# Side-chain changes in a minibinder for a bacterial transposase

The surface covered by the binder lies on a bacterial transposase, where β-strands, a short helical stretch and the surrounding loops present a mix of nonpolar, polar and charged side chains. The binder was a 74-residue miniprotein, and each variant was compared with the incumbent, the best design up to that point. All structures and binding outcomes here came from computed models of the interface, not from measurement.

Target sequence: MIPVPGGVKVWLATGHTDMRKGFPGLSLMVQETLKRDPMCGHLFVFRGRGGGLIKVIWHDGQGACLFTKKLERGRFIWPSAADGTVVITPGQLGYLLEGIDWRMPQKTWRPTSVG

Starting binder sequence: MNKFAKVYEDYLKEKGYNFKLKSDYVIKIELSKGEKLNFLIPDSSKFSEEEALSDLKELIKEEMKEIEEYKRRQ

Predicted complex (target, then binder):
């Protein structure tokens, strides 16, 4: 579980990200693509092409942090790629990370308006 | 459909923000010209309407503040 301070927002990148990138490459994407300060203390979350791998970066005031989670089976439920970036709260992040384990949720994420 | 989608639309309309429901659970809000935010609408089975509305209000307040700070640094 990622320790998330109070008042922190979570930014989700909804497209595919080259997961060979580490903190420097992802930090550059935050700055260049998301137009955000990667040092601001908020969390930035990226998902790979297969949907089963995420990386989370943040700066905790003392250093650069990277968290990686890879599912053995299944995919993380993710907002539509047409949305670009999506903001969630820490509470919502908890559900995202835990609620898409081995089950295939069908009700909330499949019907996108842009088919 | 997430029950809070209408709650959010009513509030945003009342405050004069442009917005678009992108899916059952994502709402896009134009905070200022060219400054748009996609927000995941809270699950109504896990959050109260008061919490959901408070989250939206605080999100807008904080994001407007951060947009101004970011532009100031540029």
């Amino acid at each position: 579980m990622i320790p998330v301070p109070g008042g922190v927002k979570v930014w989700l990148a909804t497209g595919h990200t080259d997961m060979r990138k580490g903190f420097p490459g992802l930090s550059l994407m935050v700055q260049e693509t998301l137009k955000r300060d990667p040092m601001c203390g908020h969390l930035f979350v990226f998902r790979g092409r297969g949907g089963g791998l995420i990386k989370v970066i943040w700066h905790d005031g003392q250093g650069a942090c990277l968290f990686t989670k890879k599912l053995e089976r299944g995919r993380f439920i993710w907002p539509s790629a047409a949305d670009g970036t999506v903001v969630i709260t820490p509470g919502q992040l908890g559900y995202l990370l835990e609620g898409i384990d081995w089950r295939m949720p069908q009700k909330t994420w499949r019907p996108t308006s842009v088919g | 459909m997430n029950k809070f989608a209408k709650v959010y639309e009513d509030y945003l309309k009342e405050k004069g923000y442009n917005f678009k429901l992108k899916s059952d659970y994502v709402i896009k809000i134009e905070l200022s010209k060219g400054e748009k935010l996609n927000f995941l609408i809270p699950d109504s089975s896990k959050f109260s309407e008061e919490e959901a509305l408070s989250d939206l209000k605080e999100l807008i307040k904080e994001e407007m503040k951060e947009i101004e700070e970011y532009k100031r640094r540029q």

## 1. E62F

The first mutation, E62F, replaced an acid in the binder's second helix with an aromatic ring. The starting design could not be placed reliably on the target, so E62 had no assignable contacts. The predicted effect was negative. The variant also lacked a dependable placement, leaving no structural explanation, and the starting design was retained.

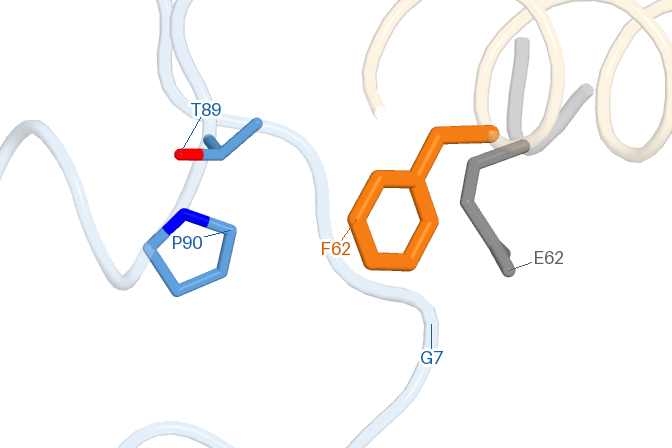
E62F near target G7, T89 and P90, with the old binder laid onto the new pose, the old side chain in gray, the new one in orange and target residues in blue. The close-ups each come from a single predicted structure, whose polar contacts are dashed; the text follows the consensus of the predictions, so the two can differ.

## 2. Y25D

Y25D put a small acid in place of a loop tyrosine, whose contacts were likewise undefined. The modelled interaction became far stronger, and this variant became the incumbent. D25 only grazed target S80, which hardly explains so large a change. Removing the bulky ring may have allowed the binder to settle against the target.

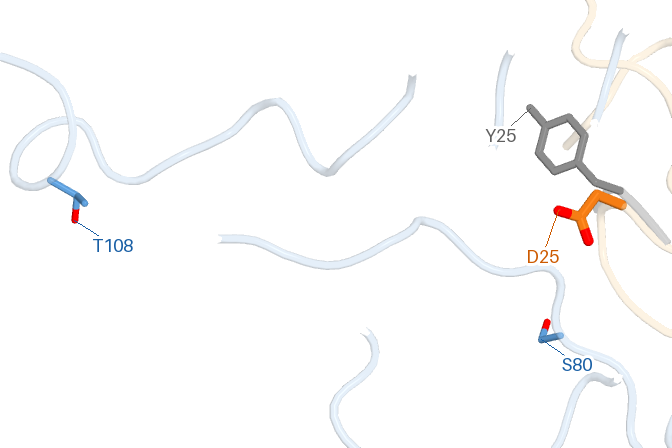
Y25D beside target S80 and T108.

## 3. F39L

Binder F39, in the third strand, rested against target V87 and T89 before being changed to leucine. F39L underperformed in silico by a wide margin and was dropped. The binder no longer had a reliable position, suggesting that a smaller, branched hydrocarbon could not substitute for the flat ring.

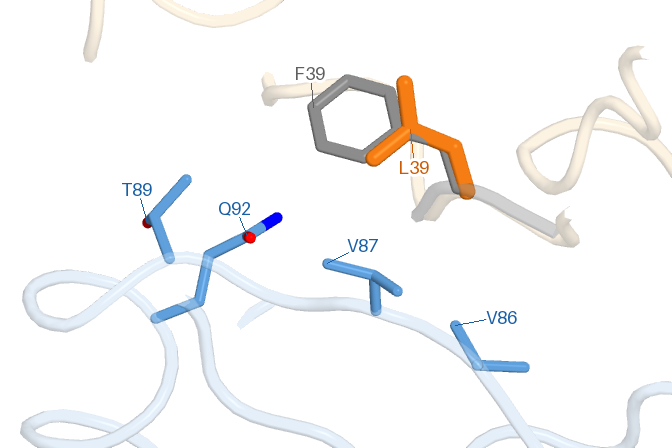
F39L with target V86, V87, T89 and Q92.

## 4. L37Q

In the same strand, L37Q introduced an amide where leucine had made no consistent contact with the target. The mutation was predicted to boost binding and was carried forward.

Q37 hydrogen-bonded to target R36 and T85, including the T85 backbone, and lay against V87. An amide can both donate and accept hydrogen bonds, which probably suited this polar margin. Elsewhere, binder S23 and D25 gained hydrogen bonds to target S80, and binder D55 to target Q92. The losses were the salt bridge from binder K22 to target D83, the contact of F39 with T89, and the backbone hydrogen bond from L40 to V87.

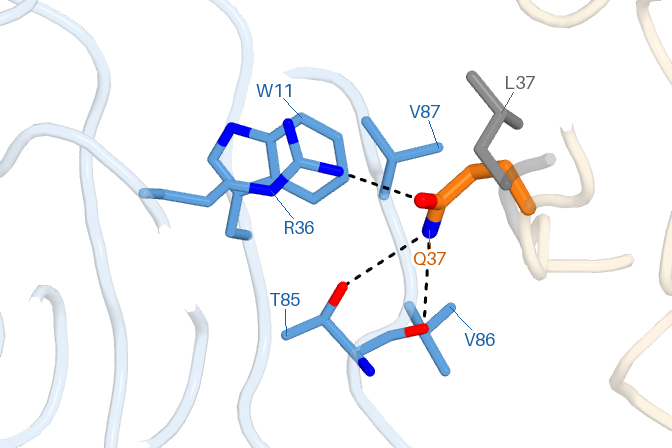
L37Q among target W11, R36, T85, V86 and V87.

## 5. V26M

V26M lengthened a residue in the binder's second strand that sat against target P79 and V86. The predicted effect was strongly negative, so valine stayed. Methionine kept those contacts and also reached target S80 and A82. The added reach may have crowded that loop, or the strand may have favored β-branched valine.

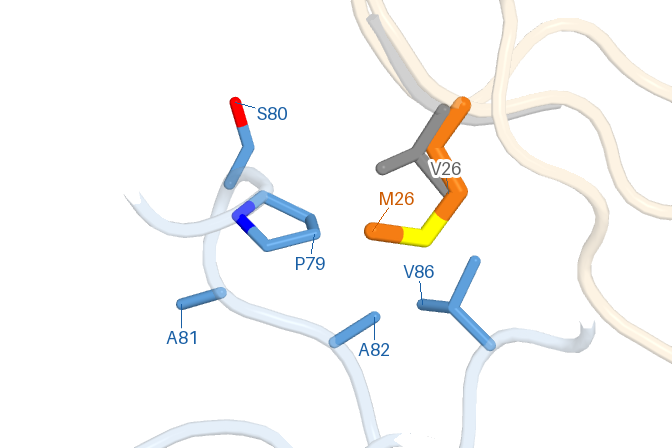
V26M near target P79, S80, A81, A82 and V86.

## 6. F39W

Binder F39, now in contact with target V87, was enlarged to tryptophan. The modelled interaction became much weaker, and the variant was discarded. No convincing placement remained. Aromatic character alone was apparently insufficient, perhaps because the indole was too large.

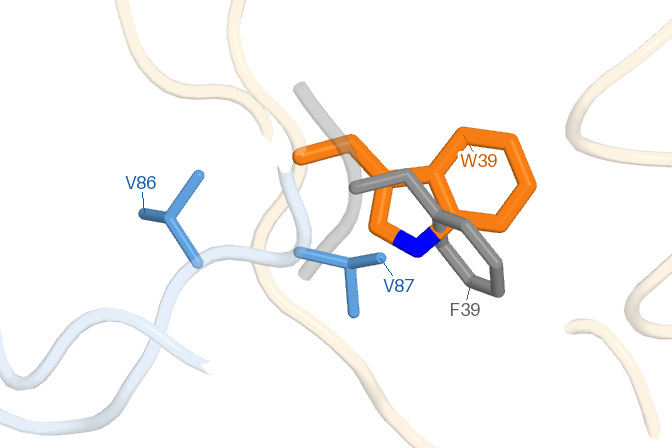
F39W beside target V86 and V87.

## 7. F39S

F39S exchanged the same ring, lying on target V87, for a small hydroxyl side chain. It was predicted to diminish binding sharply and was not kept. The binder again lacked a settled position, plausibly because serine could not supply the lost nonpolar surface.

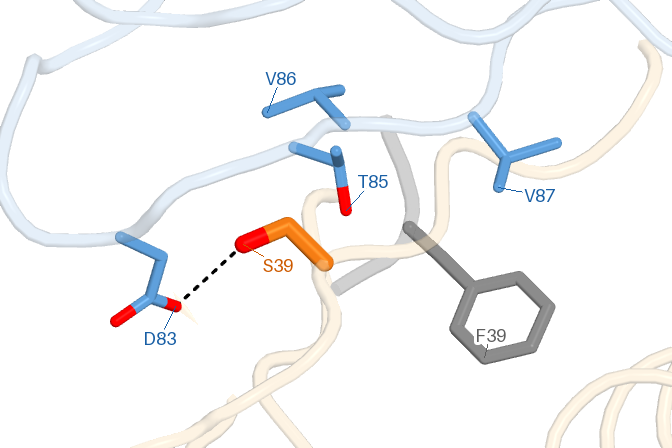
F39S with target D83, T85, V86 and V87.

## 8. L40M

The neighboring binder residue, L40, nestled against target P79, I88 and Q92 and was changed to methionine. The predicted effect was neutral, and the incumbent stood. M40 touched the same residues, although binder S23 and D25 lost hydrogen bonds to target S80. This site seemed to accept either medium-sized hydrophobic side chain.

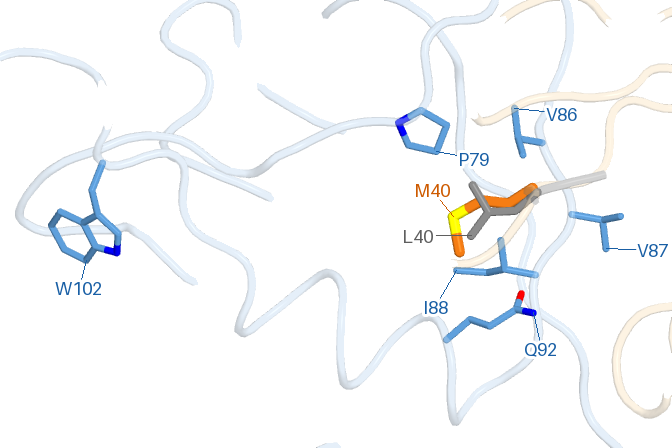
L40M among target P79, V86, V87, I88, Q92 and W102.

## 9. D43A

D43A removed a carboxylate from a binder loop position with no persistent target contact. The variant underperformed in silico and was set aside. Yet A43 and binder S44 formed backbone hydrogen bonds with target W102, while A43 and binder D25 touched target R103, and D25 also leaned on S80. These gains did not explain the decline, though the polar side chain may have helped shape the loop.

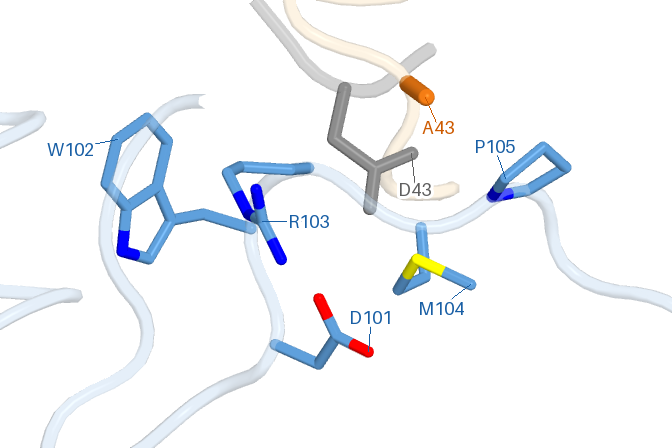
D43A near target D101, W102, R103, M104 and P105.

## 10. S44A

S44A removed the hydroxyl from the next loop residue, which also had no lasting contact with the target. Predicted binding was essentially unchanged, and serine was retained. Alanine stayed equally uninvolved, consistent with a peripheral side chain.

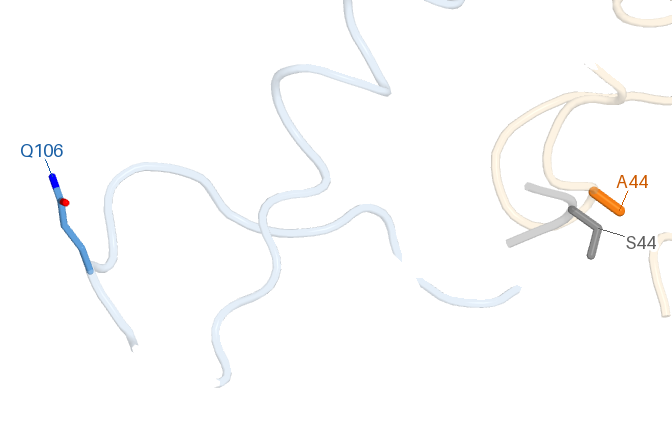
S44A with target Q106.

## 11. S23D

Binder S23, in the first strand, hydrogen-bonded to target S80 before its replacement by aspartate. The variant performed on a par with the incumbent in silico and was not adopted. D23 still touched S80, but without the hydrogen bond. Binder R73 gained a salt bridge to target D37, while binder D55 lost its hydrogen bond to target Q92, so the changes may have offset each other.

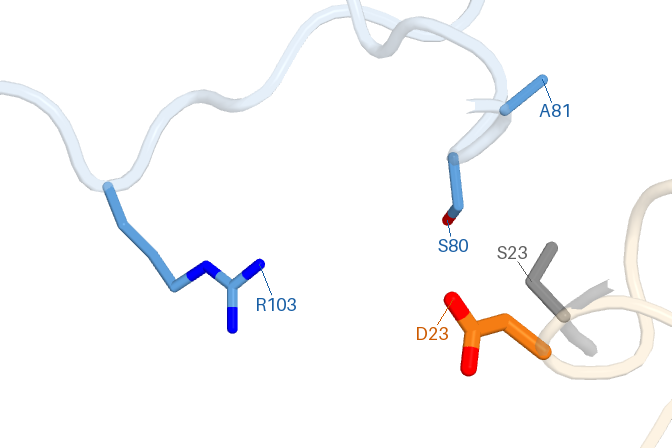
S23D near target S80, A81 and R103.

## 12. F47L

F47L shrank a binder loop residue whose ring lay against Q92 and Y95 in the target helix. The modelled interaction weakened, so phenylalanine remained. Leucine held no stable contact, binder K46 left target Y95, and binder D55 lost its hydrogen bond to target Q92. The ring probably provided the reach needed to hold this loop against the helix.

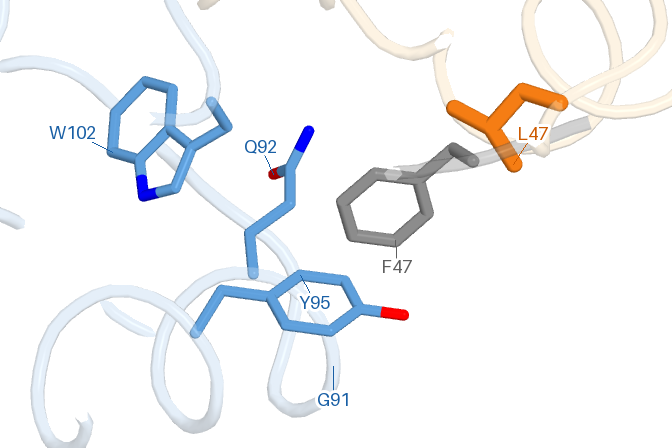
F47L beside target G91, Q92, Y95 and W102.

## 13. F39M

F39M placed a flexible, sulfur-containing side chain where the binder's ring met target V87. Its predicted effect was negative, though milder than those of the earlier substitutions here, and it was not retained. M39 only brushed target V86 and V87, while binder D55 gained contact with target Q92. Methionine may have adapted to the space well enough to preserve a pose, without matching the ring's fit.

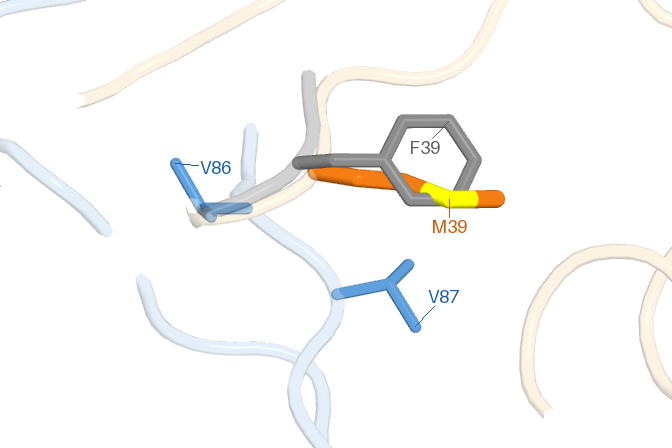
F39M with target V86 and V87.

## 14. E62F

E62F was tested again, now alongside Y25D and L37Q, in a design where E62 made only glancing contact with target K9. This variant outperformed the incumbent in silico and replaced it.

F62 settled against target K9, W11, H42 and V87, whose aromatic and aliphatic surfaces likely suited a ring better than a carboxylate. Binder E58 and L59 gained contact with K9, and the salt bridge to that lysine passed from binder E63 to E58. The contrast with the first variant suggested that the ring helped only once the binder had a defined position.

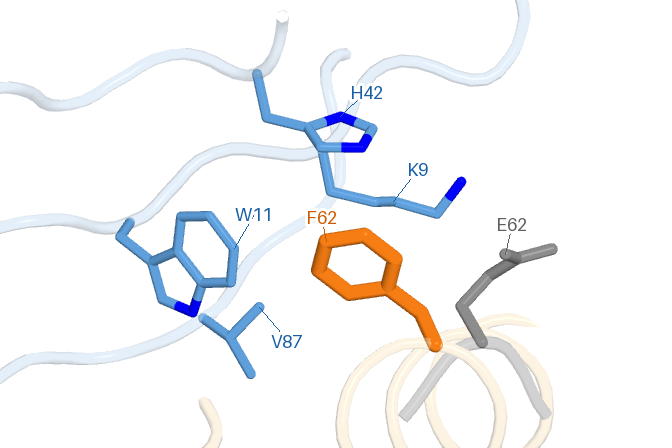
E62F among target K9, W11, H42 and V87.

## 15. L59F

Binder L59, in the same helix, contacted target K9, V87, I88 and T89 and was enlarged to phenylalanine. The mutation was predicted to diminish binding greatly, and leucine was kept. The variant could not be docked with confidence, possibly because this well-surrounded position had no room for a rigid ring.

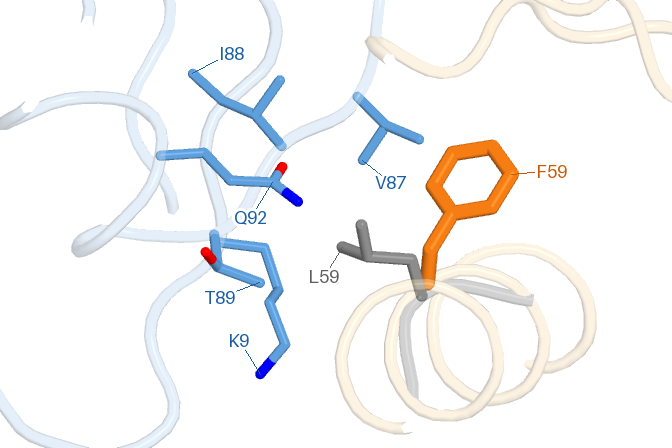
L59F near target K9, V87, I88, T89 and Q92, with the variant laid onto the earlier design's pose.

## 16. D43N

In the incumbent, binder D43 now hydrogen-bonded to and rested against target Y95. D43N removed its charge while preserving its size. The modelled interaction held about level, and the incumbent remained. N43 scarcely reached Y95, but binder S44 gained contact with it. Together with D43A, this suggested that polarity or shape mattered more than charge, although the backgrounds differed.

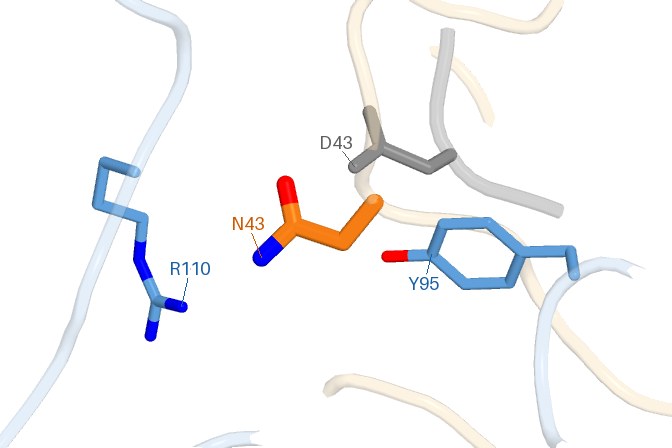
D43N with target Y95 and R110.

## Final design and target preferences

The best design carried Y25D, L37Q and E62F. It far outperformed the start in silico and had a confidently predicted interface.

Final binder sequence: MNKFAKVYEDYLKEKGYNFKLKSDDVIKIELSKGEKQNFLIPDSSKFSEEEALSDLKELIKFEMKEIEEYKRRQ

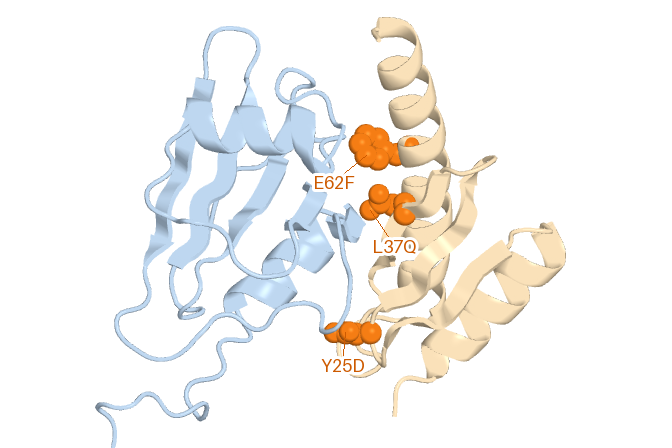
The whole final complex, with the target in pale blue, the binder in pale orange and side chains that differ from the start as orange spheres.

The predictions favored a binder strand running along target T85 to I88, with binder N38 hydrogen-bonding to the target backbone. Around it they favored closely sized hydrophobic side chains on the binder: phenylalanine at 39 against V87, leucine or methionine at 40 against P79 and I88, valine at 26 against P79, and leucine at 59 against V87 to T89. Rings were preferred at binder 47, facing target Q92 and Y95, and, once the pose was established, at 62, facing W11 and H42.

At the margins, the models favored an amide at binder 37 for target R36 and T85, aspartate at 25 for S80, and a small polar residue at 43. Binder K28, E58, E63 and R73 formed salt bridges with target D83, K9, R36 and D37, respectively, though none was mutated. The predictions argued against added bulk at binder 26 and 59, against leucine at 47 and alanine at 43, and against every replacement tried for F39.